# Side-chain swaps in a nanobody designed against a RelE/ParE family toxin

The starting design is a 116-residue nanobody (VHH) with no reliably modelled position on its target, a type II toxin-antitoxin system RelE/ParE family toxin from Myxococcota. Every structure and binding outcome here comes from computation, not experiment.

Target sequence: MKKPLRVDAEAEDEIARAIDRYEHEREGLGAEFWDELKTAMRTLEAPGPECGPVIGLPRELGVRRKLLIRFPYAIVFVEGDTFVRVISVMHGHRRPAYWNRRL

Starting nanobody: EVQLVESGGGLVQAGGSLRLSCAASGSISSAIISGWYRQAPGKQRVVVASIRKNGVTNYSNSVKGRFTISRDNAKNTVYLQMNSLKPEDTAVYYCWLYYANLSAYWGQGTQVTVSS

Structure prediction before any mutation:
């Protein structure tokens, strides 16, 4: 039932950039971000209904998101037959006020 | 599982140089970010340098211009070249790697002591 994750190169860079920014902002904060991200990404091995679609994309593309709680980031992914593809780890995808920054 | 072993620490006079090495027991080519932090006795750990998979580096203000981080994927090693060392740089230096497969690793540290 669980599927392994495949993380796109752009998403890898986004993760690395976030870790770097937080760790230099406050010692240990990058590690806290990573811990929450790891927990959230492991849920994506069997994504539940809480992972809604990305607004502004056609639903037939199957692009969904999972929001982090403490950090203003969303994991953007597509569930394939044999693996889950992580396309982006995007800043600013929080609800409801979160969407105002994109509109 | 990846094990990290730091080396290259030691005692050096102020103004001197050291090159720290962080040898990984496995491939580092997929590590999304790596870096060094240091911890002096009784102090909080401080991140001093990081290098991303795409080669972009970042440094704390206290070491910028004096320290250079690099990584060599063929040798599975991350380096920290430390120049113009000051007594304030005295600490145990730890390397760390984060991988996209959700794993993160830290070494056991190497002591750097800078005498006046």
């Amino acid at each position: 039932m669980k599927k392994p994750l495949r993380v796109d190169a752009e998403a890898e860079d986004e993760i690395a950039r976030a870790i770097d920014r937080y760790e230099h902002e406050r010692e240990g904060l990058g590690a806290e971000f990573w811990d929450e991200l790891k927990t959230a990404m492991r849920t994506l091995e069997a994504p539940g209904p809480e992972c809604g679609p990305v607004i502004g994309l056609p639903r037939e593309l199957g692009v969904r998101r999972k929001l982090l709680i403490r950090f203003p980031y969303a994991i953007v992914f597509v569930e394939g037959d044999t693996f889950v593809r992580v396309i982006s780890v995007m800043h600013g995808h929080r609800r409801p006020a979160y969407w105002n920054r994109r509109l | 599982e990846v094990q990290l072993v730091e080396s290259g620490g030691g005692l050096v006079q102020a103004g001197g140089s050291l090159r720290l090495s962080c040898a990984a027991s496995g491939s580092i080519s997929s590590a999304i970010i790596s870096g060094w932090y240091r911890q002096a006795p009784g102090k909080q750990r401080v991140v001093v340098a990081s290098i991303r998979k795409n080669g972009v580096t970042n440094y704390s203000n206290s070491v910028k211009g004096r320290f250079t981080i690099s990584r060599d994927n063929a040798k599975n090693t991350v380096y920290l070249q430390m120049n113009s060392l000051k007594p304030e740089d005295t600490a145990v230096y730890y390397c760390w790697l984060y991988y996209a497969n959700l794993s993160a690793y830290w070494g056991q540290g190497t002591q750097v002591t800078v005498s006046s």

Residues are numbered sequentially along each chain, not by an antibody convention. Every swap is in the nanobody, and each mutant is compared with the parent, the best design up to that point.

## R52T

With R52T, predicted affinity falls. The swap replaces a long, positively charged CDR2 side chain with a short, neutral one. Neither version docks convincingly, so contacts cannot explain the loss, and Arg52 stays.

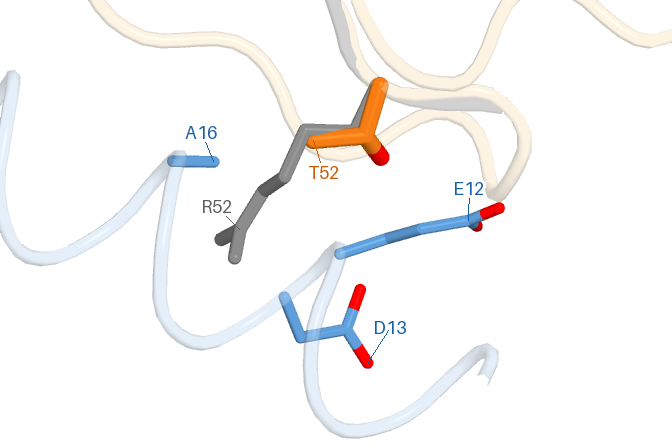
R52T near target Glu12, Asp13 and Ala16, with the old binder laid onto the new pose; in close-ups, old side chains are gray, new ones orange and target residues blue. Throughout, dashed lines are the polar contacts of just the one model drawn; some don't hold up in repeat predictions, and the text doesn't count them.

## I33V+S50L

I33V+S50L is predicted to be deleterious. It shortens a hydrophobic side chain in CDR1 and trades a CDR2 hydroxyl for a larger, nonpolar group. The pose remains uncertain and neither swap can be singled out, so the parent is kept.

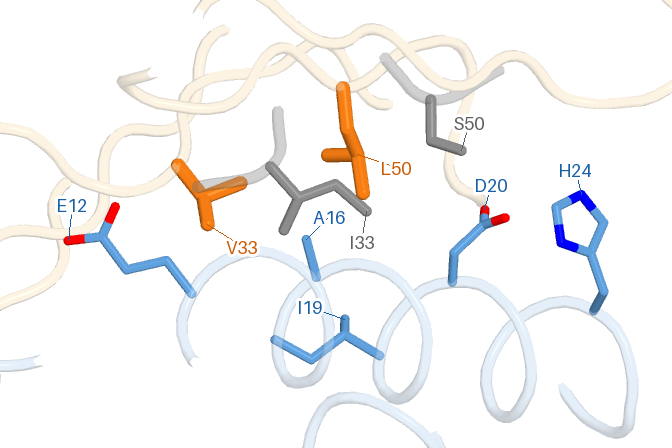
I33V+S50L with target Glu12, Ala16, Ile19, Asp20 and His24.

## N58R

N58R improves predicted binding, and the nanobody now takes up a defined position. Arg58, in CDR2, lies against target Asp20 and His24, both helical residues. Its reach and positive charge plausibly suit a surface bearing an aspartate, although the parent offers no dependable contacts for comparison. This mutant becomes the parent.

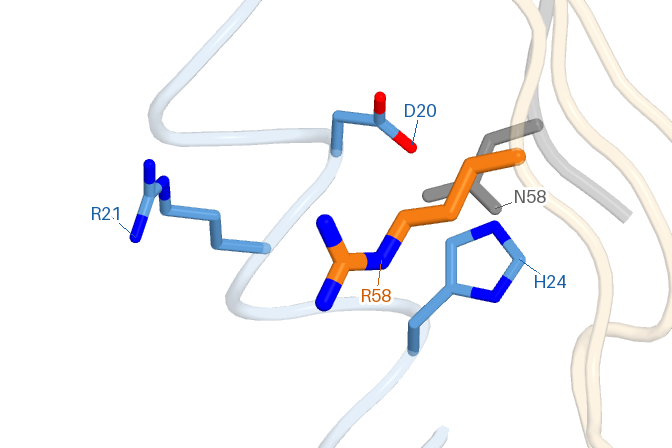
N58R with target Asp20, Arg21 and His24.

## I32L

The CDR1 swap I32L is predicted to be neutral. Ile32 rests on target Glu12, Ile15 and Ala16, and leucine keeps all but Ala16. Binder Ile33 also loses Ala16, while binder Leu102 gains a backbone hydrogen bond to target Trp34. The site seems to accept either branching pattern at this size. Ile32 is retained.

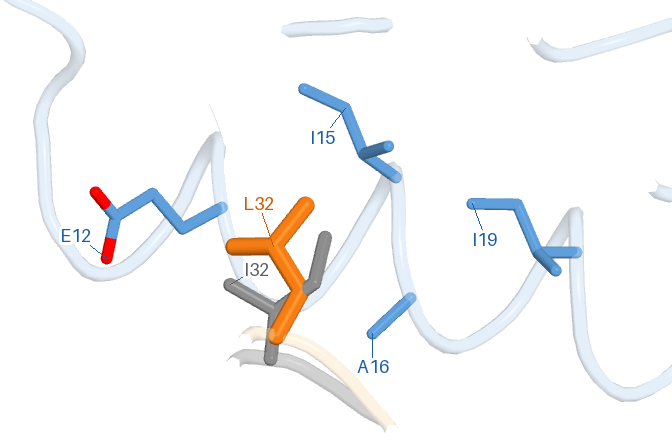
I32L with target Glu12, Ile15, Ala16 and Ile19.

## A104W

Predicted binding is reduced by A104W. In the parent, this CDR3 alanine sits against target Trp34; with tryptophan, the pose becomes unreliable. There may be too little room for a large ring, and the swap is dropped.

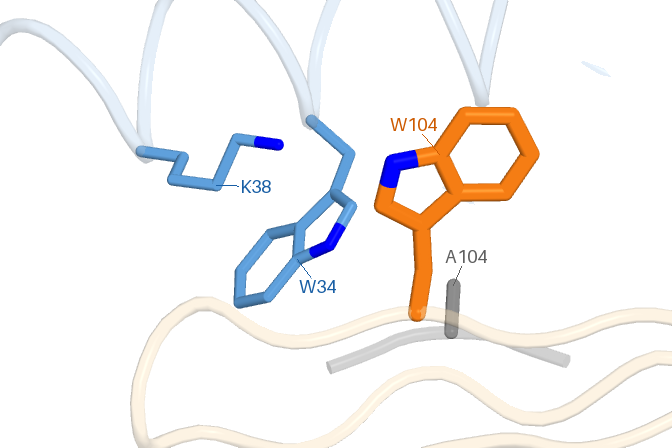
A104W with target Trp34 and Lys38.

## I32W

I32W makes predicted affinity fall sharply. The packing of Ile32 against target Glu12, Ile15 and Ala16 gives way to a complex that cannot be modelled with confidence. Since leucine is tolerated here, the size and rigidity of the indole ring are the likely problem. The parent stands.

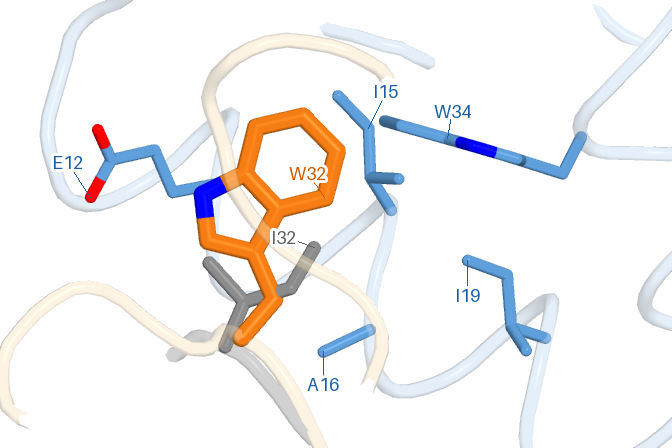
I32W with target Glu12, Ile15, Ala16, Ile19 and Trp34.

## I33F+S50N

I33F+S50N is predicted to be strongly deleterious. In the parent, Ile33 nestles against target Ala16, Ile19 and Asp20, and binder Ser50 hydrogen-bonds to that same aspartate. The mutant has no settled pose. Both replacements are larger and could crowd this stretch of helix, but their effects cannot be separated. Neither is kept.

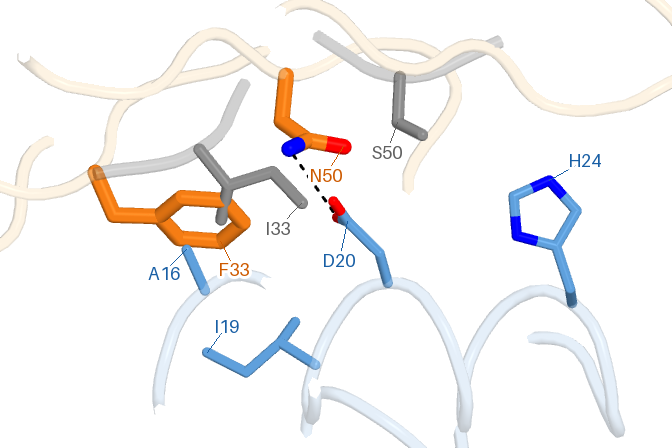
I33F+S50N with target Ala16, Ile19, Asp20 and His24.

## L102W

With L102W, predicted affinity rises substantially. Leu102, in CDR3, touches target Trp34 and Lys38; tryptophan keeps these and extends to Leu37 and Met41. Together these helical residues offer aromatic and aliphatic surface, including the hydrocarbon stem of the lysine, which a broad indole probably covers better than leucine can. The new parent carries N58R+L102W.

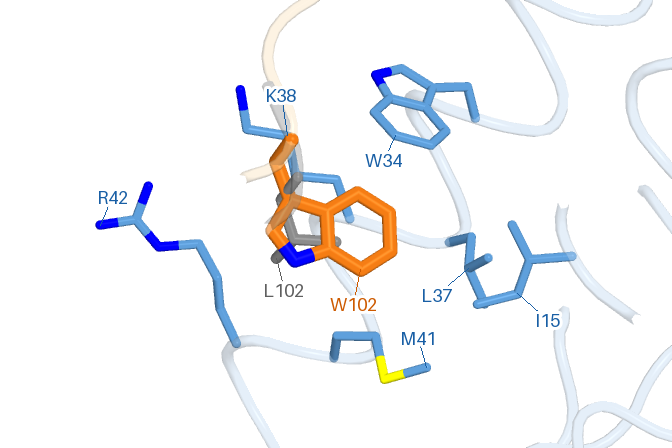
L102W with target Ile15, Trp34, Leu37, Lys38, Met41 and Arg42.

## Y98I+W102F

Predicted binding is greatly reduced by the CDR3 pair Y98I+W102F. The parent's Tyr98 lies across target Ile19, Ala31 and Trp34, while its Trp102 covers the patch from Trp34 to Met41. With both side chains made smaller, no trustworthy pose remains. Lost packing at either site could be responsible, and both original residues stay.

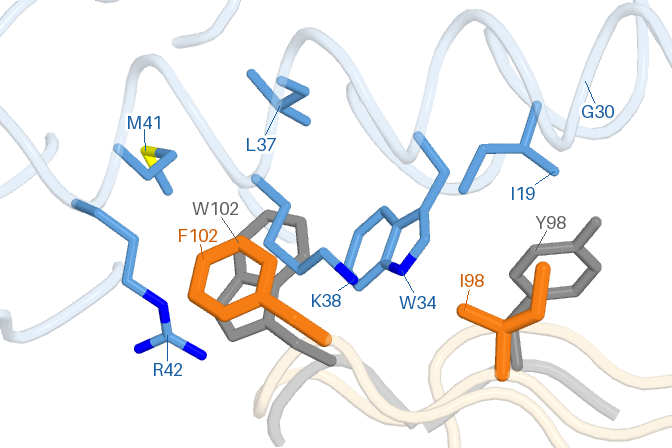
Y98I+W102F with target Ile19, Gly30, Trp34, Leu37, Lys38, Met41 and Arg42.

## I33R+S103R

I33R+S103R causes a steep fall in predicted affinity and leaves the docking uncertain. Ile33 packs against target Ala16, Ile19 and Asp20 in the parent, whereas Ser103, in CDR3, only grazes target Trp34. Burying a long, charged side chain at position 33 could be costly despite the nearby aspartate, but Arg103 may also contribute. The pair is discarded.

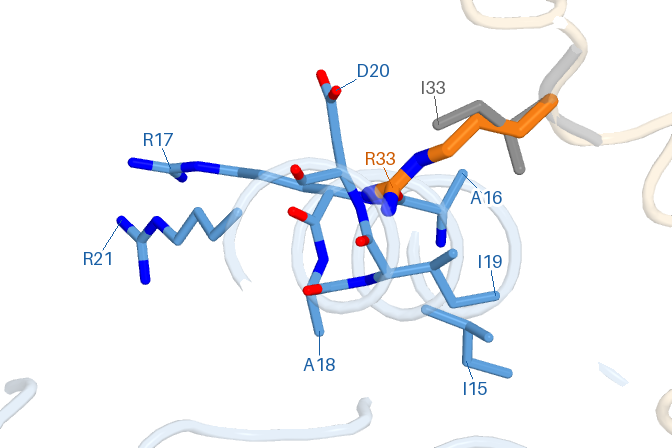
I33R, with the mutant laid onto the parent's pose, beside target residues Ile15 through Arg21.

## Y99I+W102F

Y99I+W102F is predicted to be deleterious, though the pose survives. Position 99, in CDR3, makes only glancing contact with target Trp34 as either residue. Phe102 reaches the same target residues as tryptophan and adds a backbone hydrogen bond to Trp34, while binder Ile33 loses target Ala16.

The smaller ring may bury less surface, but an effect of Y99I cannot be excluded. Because Phe102 is compatible with a defined pose here, Y98I looks the likelier cause of the larger loss in Y98I+W102F. The parent is unchanged.

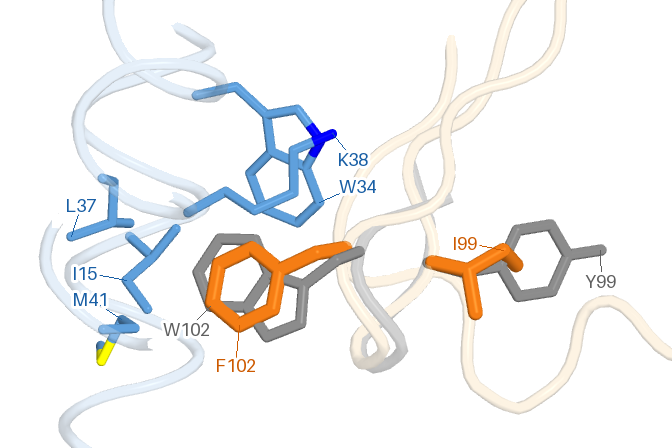
Y99I+W102F with target Ile15, Trp34, Leu37, Lys38 and Met41.

## R58N

The reversion R58N leaves predicted binding essentially unchanged. In the current parent, Arg58 packs against target Asp20 and His24 and forms a salt bridge with Asp20, but it also sits near the like charge of target Arg21. Asparagine preserves the packing, hydrogen-bonds to Asp20 and avoids that repulsion, so the effects may balance. The earlier advantage of arginine seems to fade once Trp102 is present. Arg58 remains in the parent.

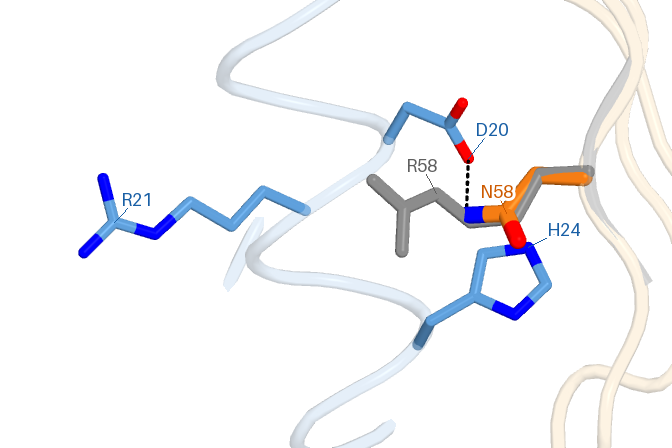
R58N with target Asp20, Arg21 and His24.

## Y98H

Y98H lowers predicted affinity markedly. The tyrosine spans target Ile19, Ala31 and Trp34, and with histidine the nanobody no longer has a dependable placement. A smaller, more polar ring probably fills this hydrophobic site poorly. This single swap shows that Tyr98 matters in its own right, and the tyrosine is kept.

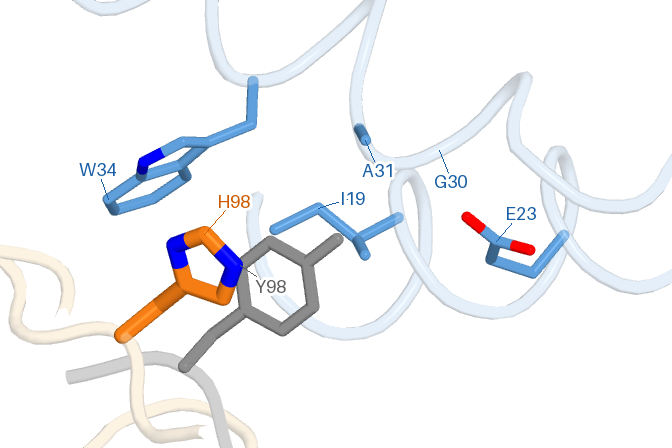
Y98H with target Ile19, Glu23, Gly30, Ala31 and Trp34.

## I33L+A100K

I33L+A100K is predicted to be beneficial. Leu33 holds on to target Ile19 and Asp20 but gives up Ala16. In CDR3, Ala100 scarcely reaches target Glu12, whereas Lys100 packs against it. Binder Arg52, meanwhile, loses a salt bridge to target Asp20.

A lysine beside a glutamate could add both contact and favorable electrostatics, although no salt bridge is modelled between them. Neither swap is tested alone, so the gain belongs to the pair, and both enter the parent.

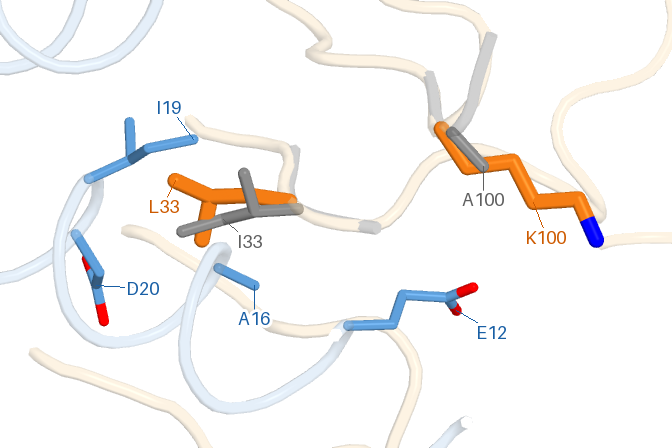
I33L+A100K with target Glu12, Ala16, Ile19 and Asp20.

## Y59L

Predicted binding is about the same with Y59L. This CDR2 position merely brushes target His24 as either tyrosine or leucine, which may explain the tolerance. Binder Tyr37, in the framework, loses its contact with target Glu27 at no evident cost. Tyr59 stays.

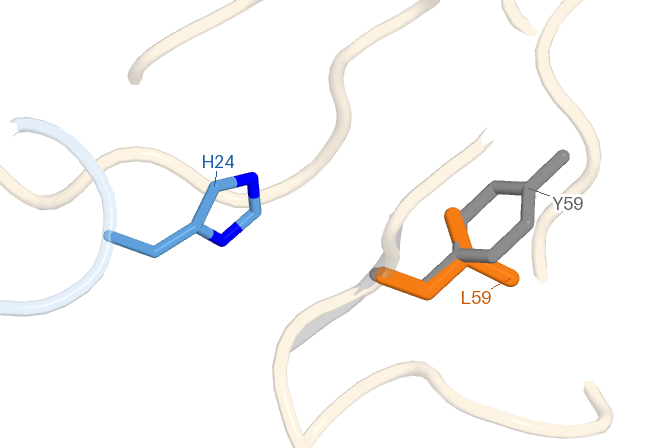
Y59L with target His24.

## W102L

The reversion W102L is predicted to be highly deleterious. Leucine still meets target Trp34 and Lys38 but no longer reaches Leu37 or Met41, and binder Val47 loses contact with target Glu27. The result mirrors L102W and supports the inference that this patch needs broad coverage. Trp102 is retained.

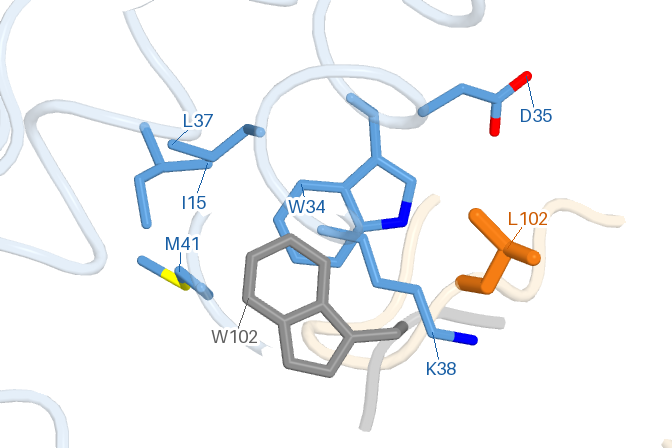
W102L with target Ile15, Trp34, Asp35, Leu37, Lys38 and Met41.

## S103T

S103T is predicted to be neutral. Serine and threonine both make only marginal contact with target Trp34, so the extra methyl group probably adds little. Binder Trp102 gains a backbone hydrogen bond to target Lys38 without changing the outcome, and the swap is not adopted.

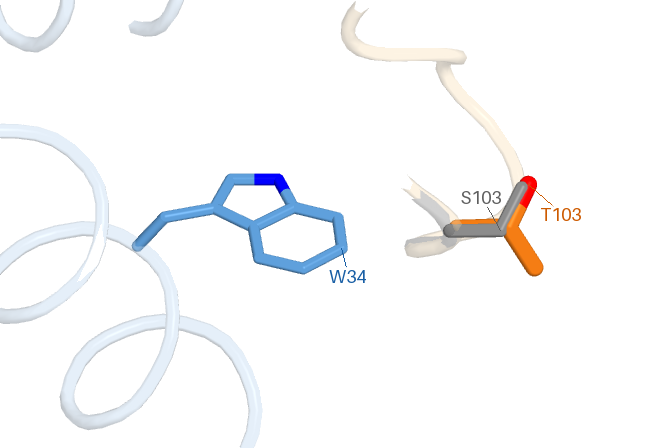
S103T with target Trp34.

## The final design and what the target favors

The best design carries I33L+N58R+A100K+L102W. Its predicted binding is greatly improved over the start, and its interface is confidently modelled.

Final nanobody: EVQLVESGGGLVQAGGSLRLSCAASGSISSAILSGWYRQAPGKQRVVVASIRKNGVTRYSNSVKGRFTISRDNAKNTVYLQMNSLKPEDTAVYYCWLYYKNWSAYWGQGTQVTVSS

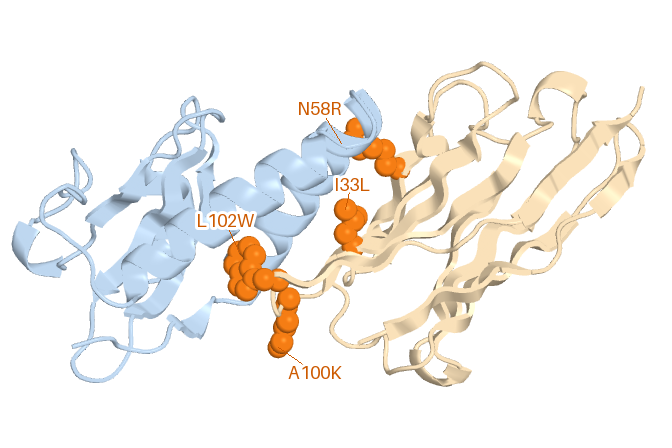
The whole final complex, with the target pale blue, the binder pale orange and side chains that differ from the start as orange spheres.

Above all, the predictions favor large aromatic residues at two CDR3 positions. Trp102 covers target Trp34, Leu37, Lys38 and Met41. Tyr98 packs against target Ile19, Ala31 and Trp34, and hydrogen-bonds to target Glu23 and the backbone of Ala31. In CDR1, the models favor medium-sized aliphatic side chains, isoleucine or leucine, at positions 32 and 33, against the helical surface from target Glu12 to Asp20.

Around this core, polar and basic binder residues meet an acidic target surface. Arg52 forms a salt bridge with target Asp13, despite lying near target Arg17, and binder Asn54 hydrogen-bonds to the same aspartate. Binder Lys53 forms a salt bridge with target Glu12, against which binder Lys100 packs. Binder Ser50 hydrogen-bonds to target Asp20 and His24, where position 58 can be arginine or asparagine once Trp102 is in place. Framework Tyr37, Arg45 and Val47 contact the target's loop residue Glu27. Of these supporting positions, 37, 45, 47, 53 and 54 are never varied, so their importance is untested.

The predictions argue against tryptophan at binder positions 32 and 104, histidine at 98, leucine at 102 and, in the starting design, threonine at 52. Valine, phenylalanine or arginine at 33, larger residues at 50 and phenylalanine at 102 are also suspect, though each appears only alongside another swap. The peripheral swaps Y59L and S103T are tolerated but bring no predicted gain.